# Nanobody substitutions against a HotDog ACOT-type domain

The target was a HotDog ACOT-type domain-containing protein from a Lentisphaeria bacterium.

Target sequence: MEETLAFEGLSRITSHLVMTGDLGVSGNLFGGKVMAWMDEAAAIYAMWATGSEKVVTRRFSEILFDKPVRNGELLEFYCGRPKTGRTSITFDIVASVRGMVKCQAECTFVAVNPDGSKKEVDWAKSPLA

Starting nanobody (numbered sequentially, like the target): QVQLQESGGGLVQAGGSLRLSCAASGRTSSIKLMGWFRQAPGKEREFVAAINWSSGRTKYVDSVKGRFTISRDNSKNTVYLEMNSLKPEDTAVYYCGAQTRYGPGIPSPDNYDYWGQGTQVTVSS

Here is the predicted structure of the unmutated complex.
Amino acid sequence: MEETLAFEGLSRITSHLVMTGDLGVSGNLFGGKVMAWMDEAAAIYAMWATGSEKVVTRRFSEILFDKPVRNGELLEFYCGRPKTGRTSITFDIVASVRGMVKCQAECTFVAVNPDGSKKEVDWAKSPLA
Amino acid sequence: QVQLQESGGGLVQAGGSLRLSCAASGRTSSIKLMGWFRQAPGKEREFVAAINWSSGRTKYVDSVKGRFTISRDNSKNTVYLEMNSLKPEDTAVYYCGAQTRYGPGIPSPDNYDYWGQGTQVTVSS
């Protein structure tokens, strides 16, 4: 049995059961749905890490859709390995089914105030501290 | 963009010990997993040991458990394989591999993106 030792240290943030309405033309999970779910999980992780009520997506790295996800599979999203900035956090996100990686990226989120301006993060109060 | 250089191989008598080193350079922050594999003549490259770069968690093939120890020196970006109680069947070229994308890294070599050139270990009886 192959093992994914590299996952050690990541936290599961969300899971989605793939249903018929989530499929694309190919009959597999629509890639746009995967990207939306990745952004959702990443935003949740960033809000938790920064303590901010609002975060915005700054960047995702290249996303490869090499491995299809089928109707009825449970897609799990993991985040971790954070790098902190003054107003930002950069971290890894991995989507997997039963430990098999289907998609992954590095992403950056920025904490913002209600007016949309960048918000300094107090990392000493972060659960990452 | 990661470069790996093994060292520390050699000739040793059965029951002896060796310490292999693998120095990583370049974009070492991208490394998720470091592994040692070995290849005897006419055989496939086989898994020996791996270490999670961030957590330090380790895994070993059963045949080396209790004899080999993989470790990491964070300050030197270097991974070690301490090999004790060596047997003639441990004779092989030992390769250091780095996995920079998430995926299975045990026991398959397929998800290791970068490799060193190898170091020969020969255990005489």
């Amino acid at each position: 049995m192959e093992e994914t030792l590299a996952f050690e240290g990541l936290s599961r943030i969300t899971s989605h059961l793939v249903m018929t309405g989530d499929l694309g033309v190919s009959g597999n999970l629509f890639g746009g749905k995967v990207m939306a779910w990745m952004d959702e999980a990443a935003a949740i992780y960033a809000m938790w890490a920064t303590g901010s009520e609002k975060v915005v997506t700054r960047r995702f790295s290249e996303i490869l859709f090499d491995k299809p996800v089928r109707n009825g599979e449970l897609l799990e999203f993991y985040c971790g390995r954070p790098k902190t900035g003054r107003t930002s956090i950069t971290f890894d996100i991995v989507a997997s089914v039963r430990g098999m990686v289907k998609c992954q990226a590095e992403c950056t989120f920025v904490a913002v105030n209600p007016d949309g301006s960048k918000k300094e993060v107090d990392w000493a109060k972060s659960p990452l501290a | 963009q990661v470069q790996l250089q093994e060292s520390g191989g050699g000739l040793v008598q059965a029951g002896g010990s060796l310490r292999l080193s693998c120095a990583a350079s370049g974009r070492t922050s991208s490394i998720k997993l470091m592994g040692w594999f070995r290849q005897a003549p006419g055989k496939e490259r086989e898994f020996v040991a791996a270490i999670n770069w961030s957590s330090g968690r380790t895994k070993y093939v059963d045949s080396v458990k209790g004899r080999f120890t993989i470790s990491r020196d964070n300050s030197k970006n270097t991974v070690y394989l301490e090999m004790n109680s060596l047997k003639p069947e441990d004779t092989a070229v030992y390769y250091c591999g780095a996995q920079t994308r998430y995926g299975p890294g045990i026991p398959s070599p397929d998800n290791y993106d970068y490799w060193g050139q190898g170091t020969q270990v020969t255990v005489s009886s």

All structures and effects on binding here were computed predictions, and none was measured.

## R101Q + Y102W + G105Y

These CDR3 substitutions were predicted to be very harmful. The binder's Tyr102 had nestled among the target's Ala6, Phe7, Leu10, Asp92, Val94 and Gln104, hydrogen bonding to Asp92. Arg101 had rested against the target's Gln104, while Gly105 made no consistent contact. The variant could not be placed reliably. Tryptophan may fit the tyrosine site poorly, but its effect was not isolated.

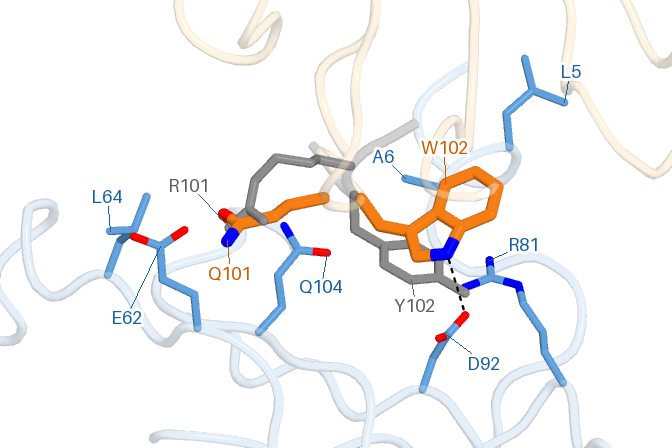
Y102W and R101Q near the target's Ala6, Asp92 and Gln104, with old side chains in gray, new ones in orange and target residues in blue. Dashes in these pictures mark polar contacts in a single prediction; the discussion ignores those that don't recur across predictions.

## R101Y + Y102D

Predicted affinity fell sharply with this CDR3 pair, and again no dependable pose emerged. Aspartate at binder position 102 would remove the ring from a largely hydrophobic site and bring a negative charge near the target's Asp92. That could explain the result, though replacing Arg101 may also have contributed.

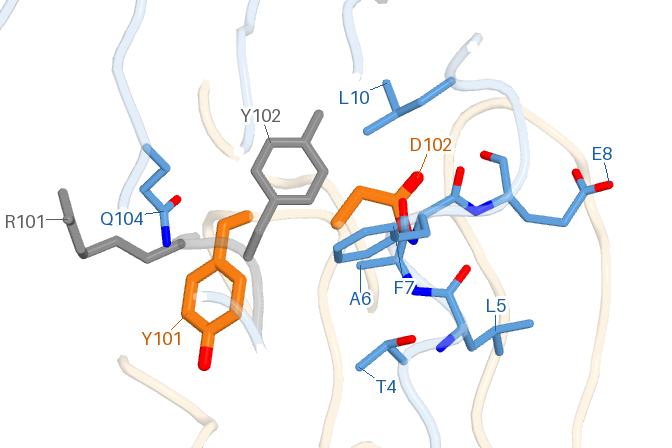
Y102D and R101Y, laid onto the earlier design's pose, near the target's Ala6, Phe7, Leu10 and Gln104.

## L33V + S54N + P104D

The predicted effect was negative. In CDR1, Val33 touched the target's Ala6 where the longer leucine had met Leu5. In CDR2, Asn54 lay against the target's Arg81, as serine had. In CDR3, replacing Pro104 with aspartate exchanged contact with the target's Thr4 for Met100. Lost hydrophobic packing or a charge beside methionine could each have been costly.

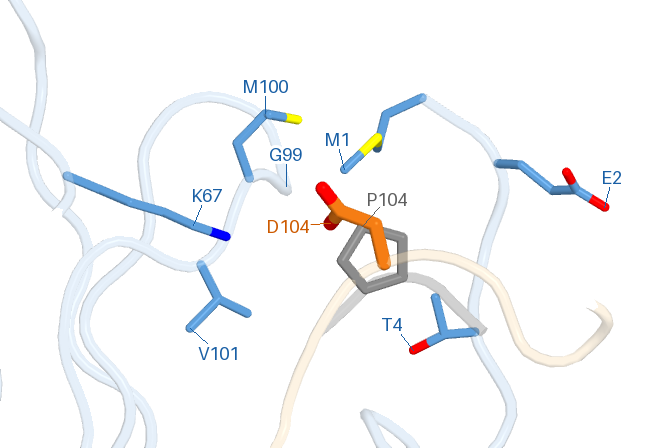
P104D with the target's Thr4, Gly99, Met100 and Val101.

## K59W + Y102W + I106Y

This set was predicted to be severely damaging. Lys59 in CDR2 and Ile106 in CDR3 had both leaned on the target's Leu5, and enlarging them along with Tyr102 may have crowded the interface. With no trustworthy pose, that remained a guess. The starting design was still the parent sequence.

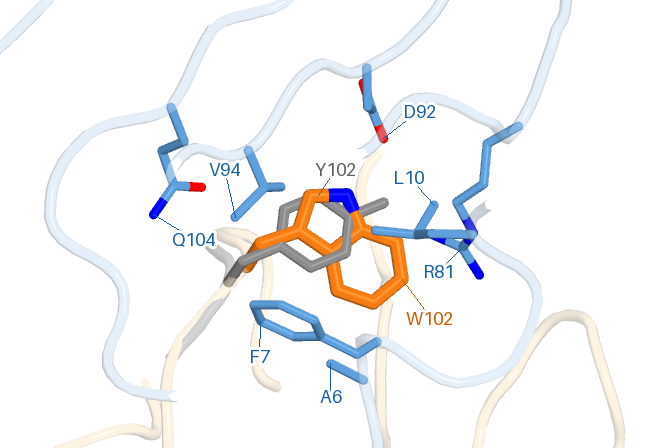
Y102W, laid onto the earlier design's pose, among the target's Phe7, Leu10, Asp92 and Val94.

## S29D + S55T

Predicted affinity rose. Ser29 in CDR1 had lacked a regular partner, whereas aspartate formed a salt bridge with the target's Lys83. Ser55 in CDR2 had only grazed the target's Glu8, but threonine, which adds a methyl group and keeps the hydroxyl, sat against it and made a hydrogen bond. Either could have helped, and both entered the parent sequence.

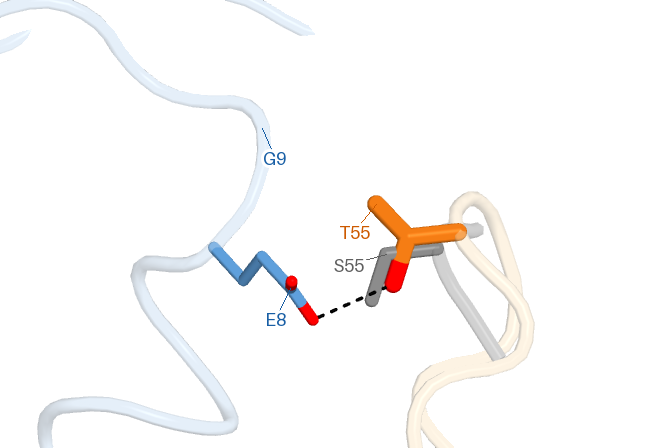
S55T beside the target's Glu8 and Gly9.

## R57K + T58A

These CDR2 substitutions were predicted to be advantageous. Lys57 preserved arginine's contacts with the target's Leu5 and Glu8, including the Glu8 salt bridge, while Ala58 gave up threonine's faint touch on Leu5. Hydrogen bonds from the binder's Asn52 to Arg81 and Thr55 to Glu8 disappeared, so the contacts did not explain the gain. Both substitutions were carried forward.

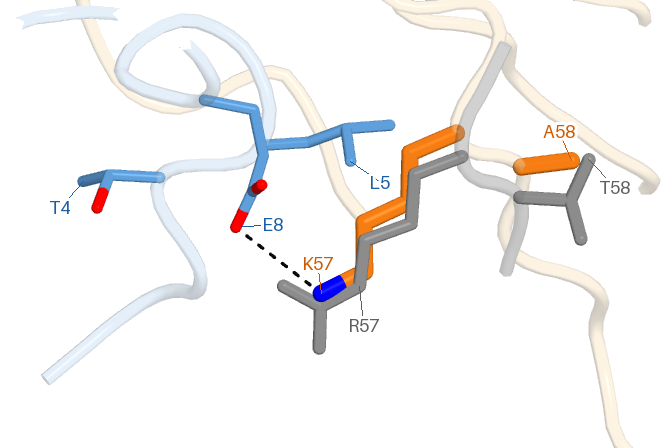
R57K and T58A near the target's Thr4, Leu5 and Glu8.

## S54Q + K59Y

This CDR2 pair was predicted to be harmful. Gln54 reached farther than serine, hydrogen bonding to the target's Arg81 and Gly9 backbone. Tyr59 stayed on the target's Leu5 and bonded to Glu8, but lost lysine's salt bridge with Glu3. CDR3 gained backbone bonds to Glu3, while the binder's Asn52 and Lys57 left Leu5. The new hydrogen bonds apparently did not repay the lost packing and charge pairing.

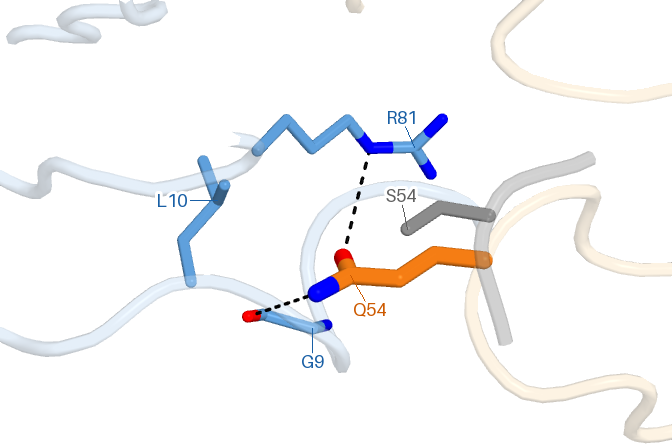
Position 54 with S54Q, alongside the target's Gly9, Leu10 and Arg81.

## G103K + P104S + P107R

The predicted effect of these CDR3 changes was positive. Pro104 had been resting on the target's Glu2; serine instead lay against Met100 and hydrogen bonded to the backbone of Gly99 and Val101. Arg107 formed a salt bridge with the target's Glu3, where proline had made no lasting contact. Lys103, like glycine, only skimmed the surface. Removing the prolines may have freed the loop to make these polar contacts. All three joined the parent sequence.

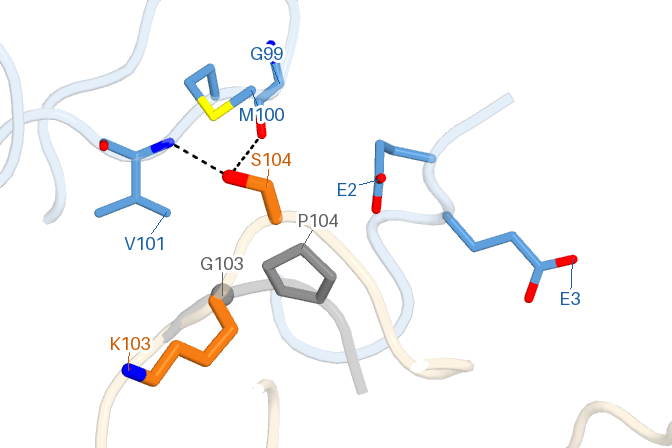
P104S and G103K near the target's Glu2, Gly99, Met100 and Val101.

## T100V + I106T + D113N

These CDR3 substitutions were predicted to be harmless, and the parent sequence stayed unchanged. Binder positions 100 and 113 had no stable contact before or after. Thr106 kept isoleucine's contact with the target's Leu5 but not Glu3. Arg107 lost its Glu3 salt bridge, while the binder's Lys59 gained a bond to that residue's backbone, possibly compensating.

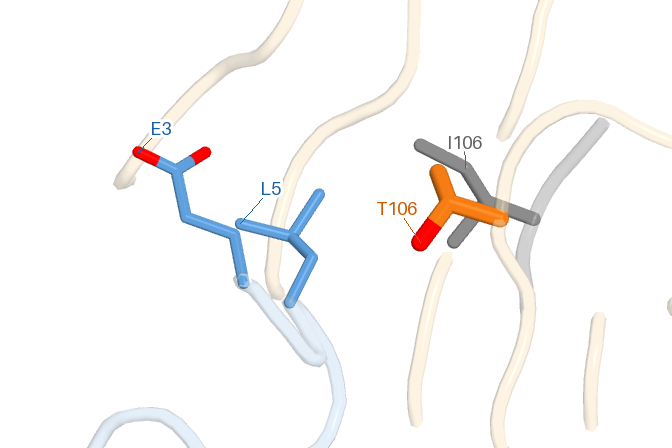
I106T next to the target's Glu3 and Leu5.

## G105T + I106T

Predicted affinity held about level, and the pair was not adopted. In CDR3, Thr105 lost glycine's slight contact with the target's Glu2 and Glu3, and Thr106 merely brushed Leu5. Isoleucine's hydrophobic contact therefore seemed to contribute little.

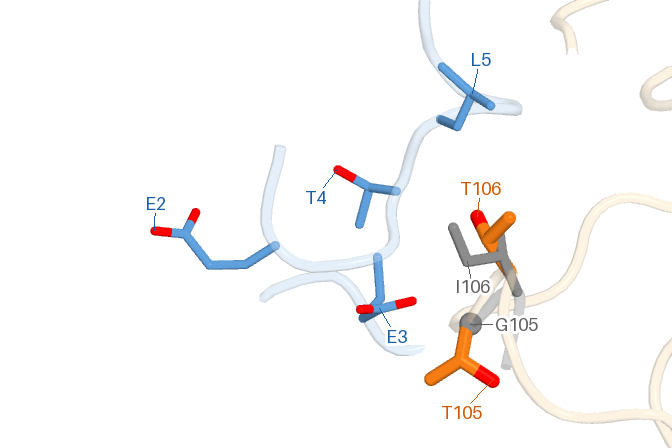
I106T and G105T near the target's Glu2, Glu3 and Leu5.

## S104L + R107Y

Predicted affinity fell with this CDR3 pair. Leu104 touched the target's Glu2, Thr4 and Gly99 but, lacking a hydroxyl, lost serine's hydrogen bonds. Tyr107 lay against the target's Glu3 without a salt bridge, and the binder's Tyr102 lost contact with Phe7. Added bulk seemed a poor exchange for the polar interactions.

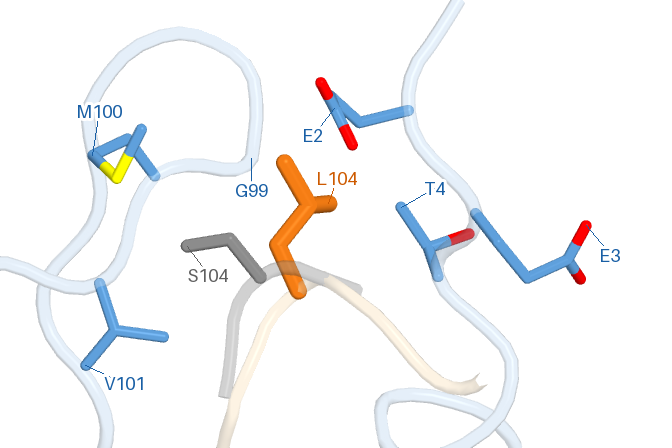
S104L among the target's Glu2, Thr4, Gly99 and Val101.

## R27Y + S104I

This variant was predicted to be damaging. CDR1 position 27 engaged the target with neither side chain. Ile104 in CDR3 sat against the target's Gly99 and Met100 without serine's bonds to the backbone. That loss was the likelier cause, and a new contact between the binder's Ser54 and the target's Arg81 did not appear to offset it.

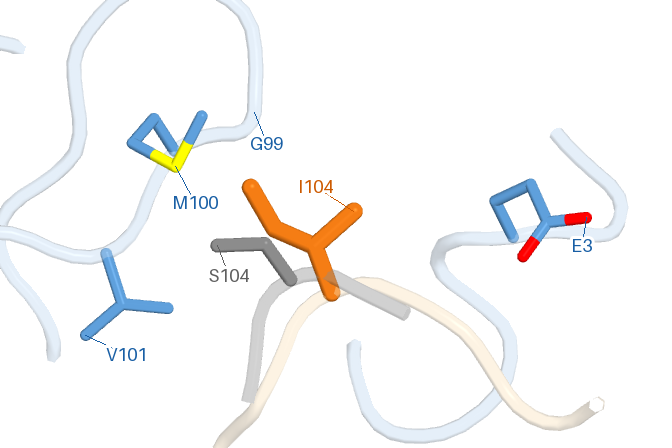
S104I beside the target's Gly99, Met100 and Val101.

## K32L + K59N

The predicted effect was negative. In CDR1, Leu32 still touched the target's Arg81 but lost lysine's backbone bond to it and the salt bridge with Asp92. In CDR2, the shorter Asn59 largely withdrew from the target's Glu3 and Leu5. The binder's Ser104 also lost its bond to Gly99, and Arg107 its salt bridge, despite small gains elsewhere. Long, positive side chains probably suited these acidic surroundings better.

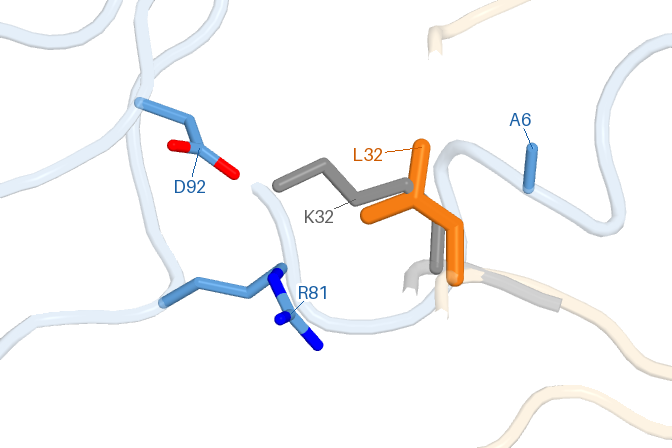
K32L near the target's Ala6, Arg81 and Asp92.

## D29Y + R107K

The pair was predicted to be tolerated, without displacing the parent sequence. Tyr29 in CDR1 only grazed the target's Lys83, and Lys107 in CDR3 no longer engaged Glu3. Both salt bridges had gone, suggesting that neither was essential, even though each had arrived in a favorable variant.

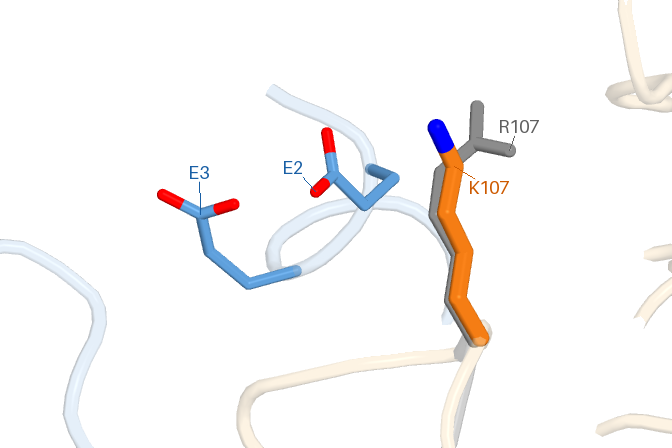
R107K near the target's Glu2 and Glu3.

## R27Y + N52Q

Predicted affinity fell steeply. Position 27 in CDR1 again made no regular contact. Asn52 in CDR2 had hydrogen bonded to the backbone of the target's Leu5 and Glu8; glutamine, a methylene longer, still touched Leu5 but bonded only to Glu8. The binder's Asp29 and Arg107 lost their salt bridges, and Lys32 its packing against Arg81. The extra length may have shifted the whole nanobody, although R27Y was never tested alone.

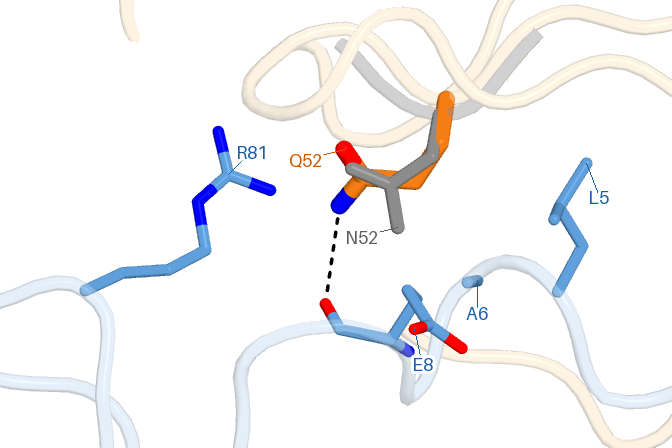
N52Q with the target's Leu5, Ala6, Glu8 and Arg81.

## Y102L + S104Q

These CDR3 substitutions were predicted to be highly damaging. Leu102 kept contact with the target's Ala6 and a backbone bond to the target's Gln104. It lost tyrosine's reach to Phe7, Leu10 and Val94, along with hydrogen bonds to Arg81 and Asp92. Glutamine at binder position 104 retained the Gly99 bond and Met100 contact but not the Val101 bond, and Asp29 lost its salt bridge. Emptying the tyrosine site was probably the main cost.

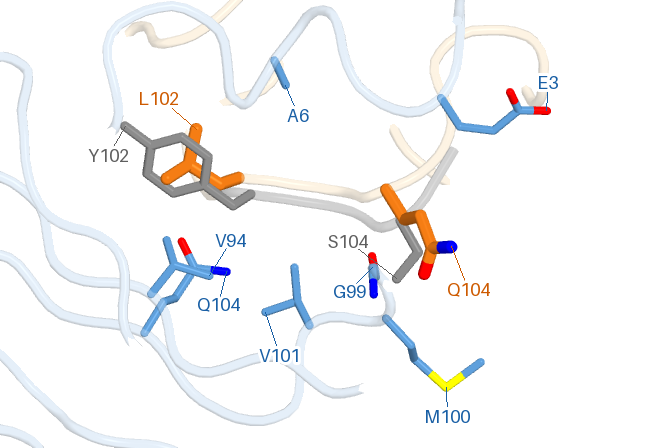
Y102L and S104Q near the target's Ala6, Val94, Gly99, Met100 and Gln104.

## K103Y + G105E + I106S

This CDR3 set was predicted to be harmless, and the parent sequence was retained. Tyr103 stayed as marginal to the interface as lysine, Glu105 found no partner, and Ser106 kept only a light touch on the target's Leu5. Arg107 again lost its salt bridge to the target's Glu3. These positions appeared to accept quite different chemistry.

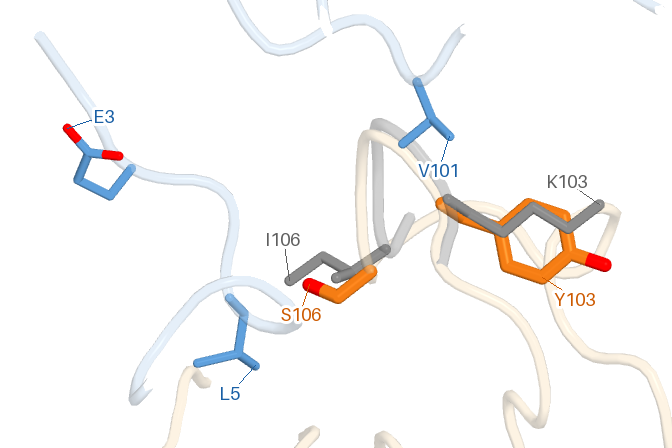
K103Y and I106S near the target's Glu3, Leu5 and Val101.

## D29S + S104L + I106V

The predicted effect was negative. Ser29 in CDR1 gave up the salt bridge to the target's Lys83. In CDR3, Val106 kept the Leu5 contact, while Leu104 touched the target's Thr4 and Gly99 without serine's hydrogen bonds. The binder's Asn52 and Ser54 gained contacts with Arg81. Since other changes at 29 and 106 had been tolerated, S104L was the likeliest cause.

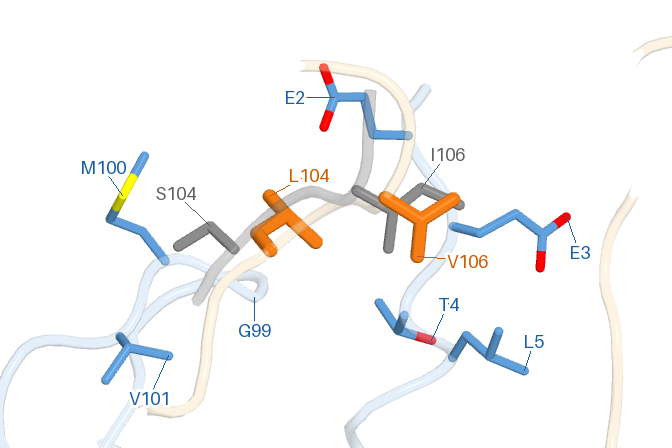
S104L and I106V near the target's Thr4, Leu5, Gly99 and Val101.

## What the predictions favored

The best design combined S29D + S55T + R57K + T58A + G103K + P104S + P107R. Its predicted affinity was far above that of the starting nanobody, and its interface was modelled with confidence.

Final sequence: QVQLQESGGGLVQAGGSLRLSCAASGRTDSIKLMGWFRQAPGKEREFVAAINWSTGKAKYVDSVKGRFTISRDNSKNTVYLEMNSLKPEDTAVYYCGAQTRYKSGIRSPDNYDYWGQGTQVTVSS

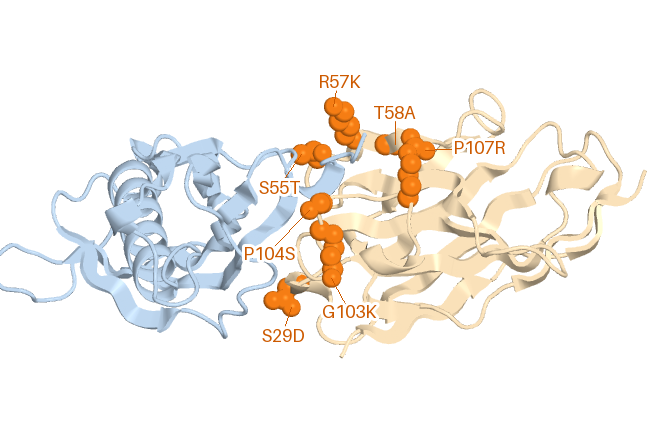
The final complex, with the target in pale blue, the binder in pale orange and side chains that differ from the start as orange spheres.

No substitution was tested alone, so individual roles remained inferences. The predictions most clearly favored tyrosine at binder position 102, with its ring among the target's Ala6, Phe7, Leu10 and Val94 and its hydroxyl available to Arg81 and Asp92. Every variant that replaced it fared much worse.

Around that anchor, they favored short polar side chains that bond to the target's backbone: Asn52 at Leu5 and Glu8, and Ser104 at Gly99 and Val101. Long, positive side chains suited the acidic residues, with the binder's Lys32 at Asp92, Lys57 at Glu8 and Lys59 beside Glu3. The binder's Leu33 covered Leu5 and Ala6, and Thr55 rested on Glu8. The salt bridges from Asp29 and Arg107 looked optional, and binder positions 103, 105 and 106 accepted varied residues.

The predictions argued against replacing Tyr102, lengthening Asn52, putting a bulky hydrophobic residue at binder position 104, or removing the positive charges at 32 and 59.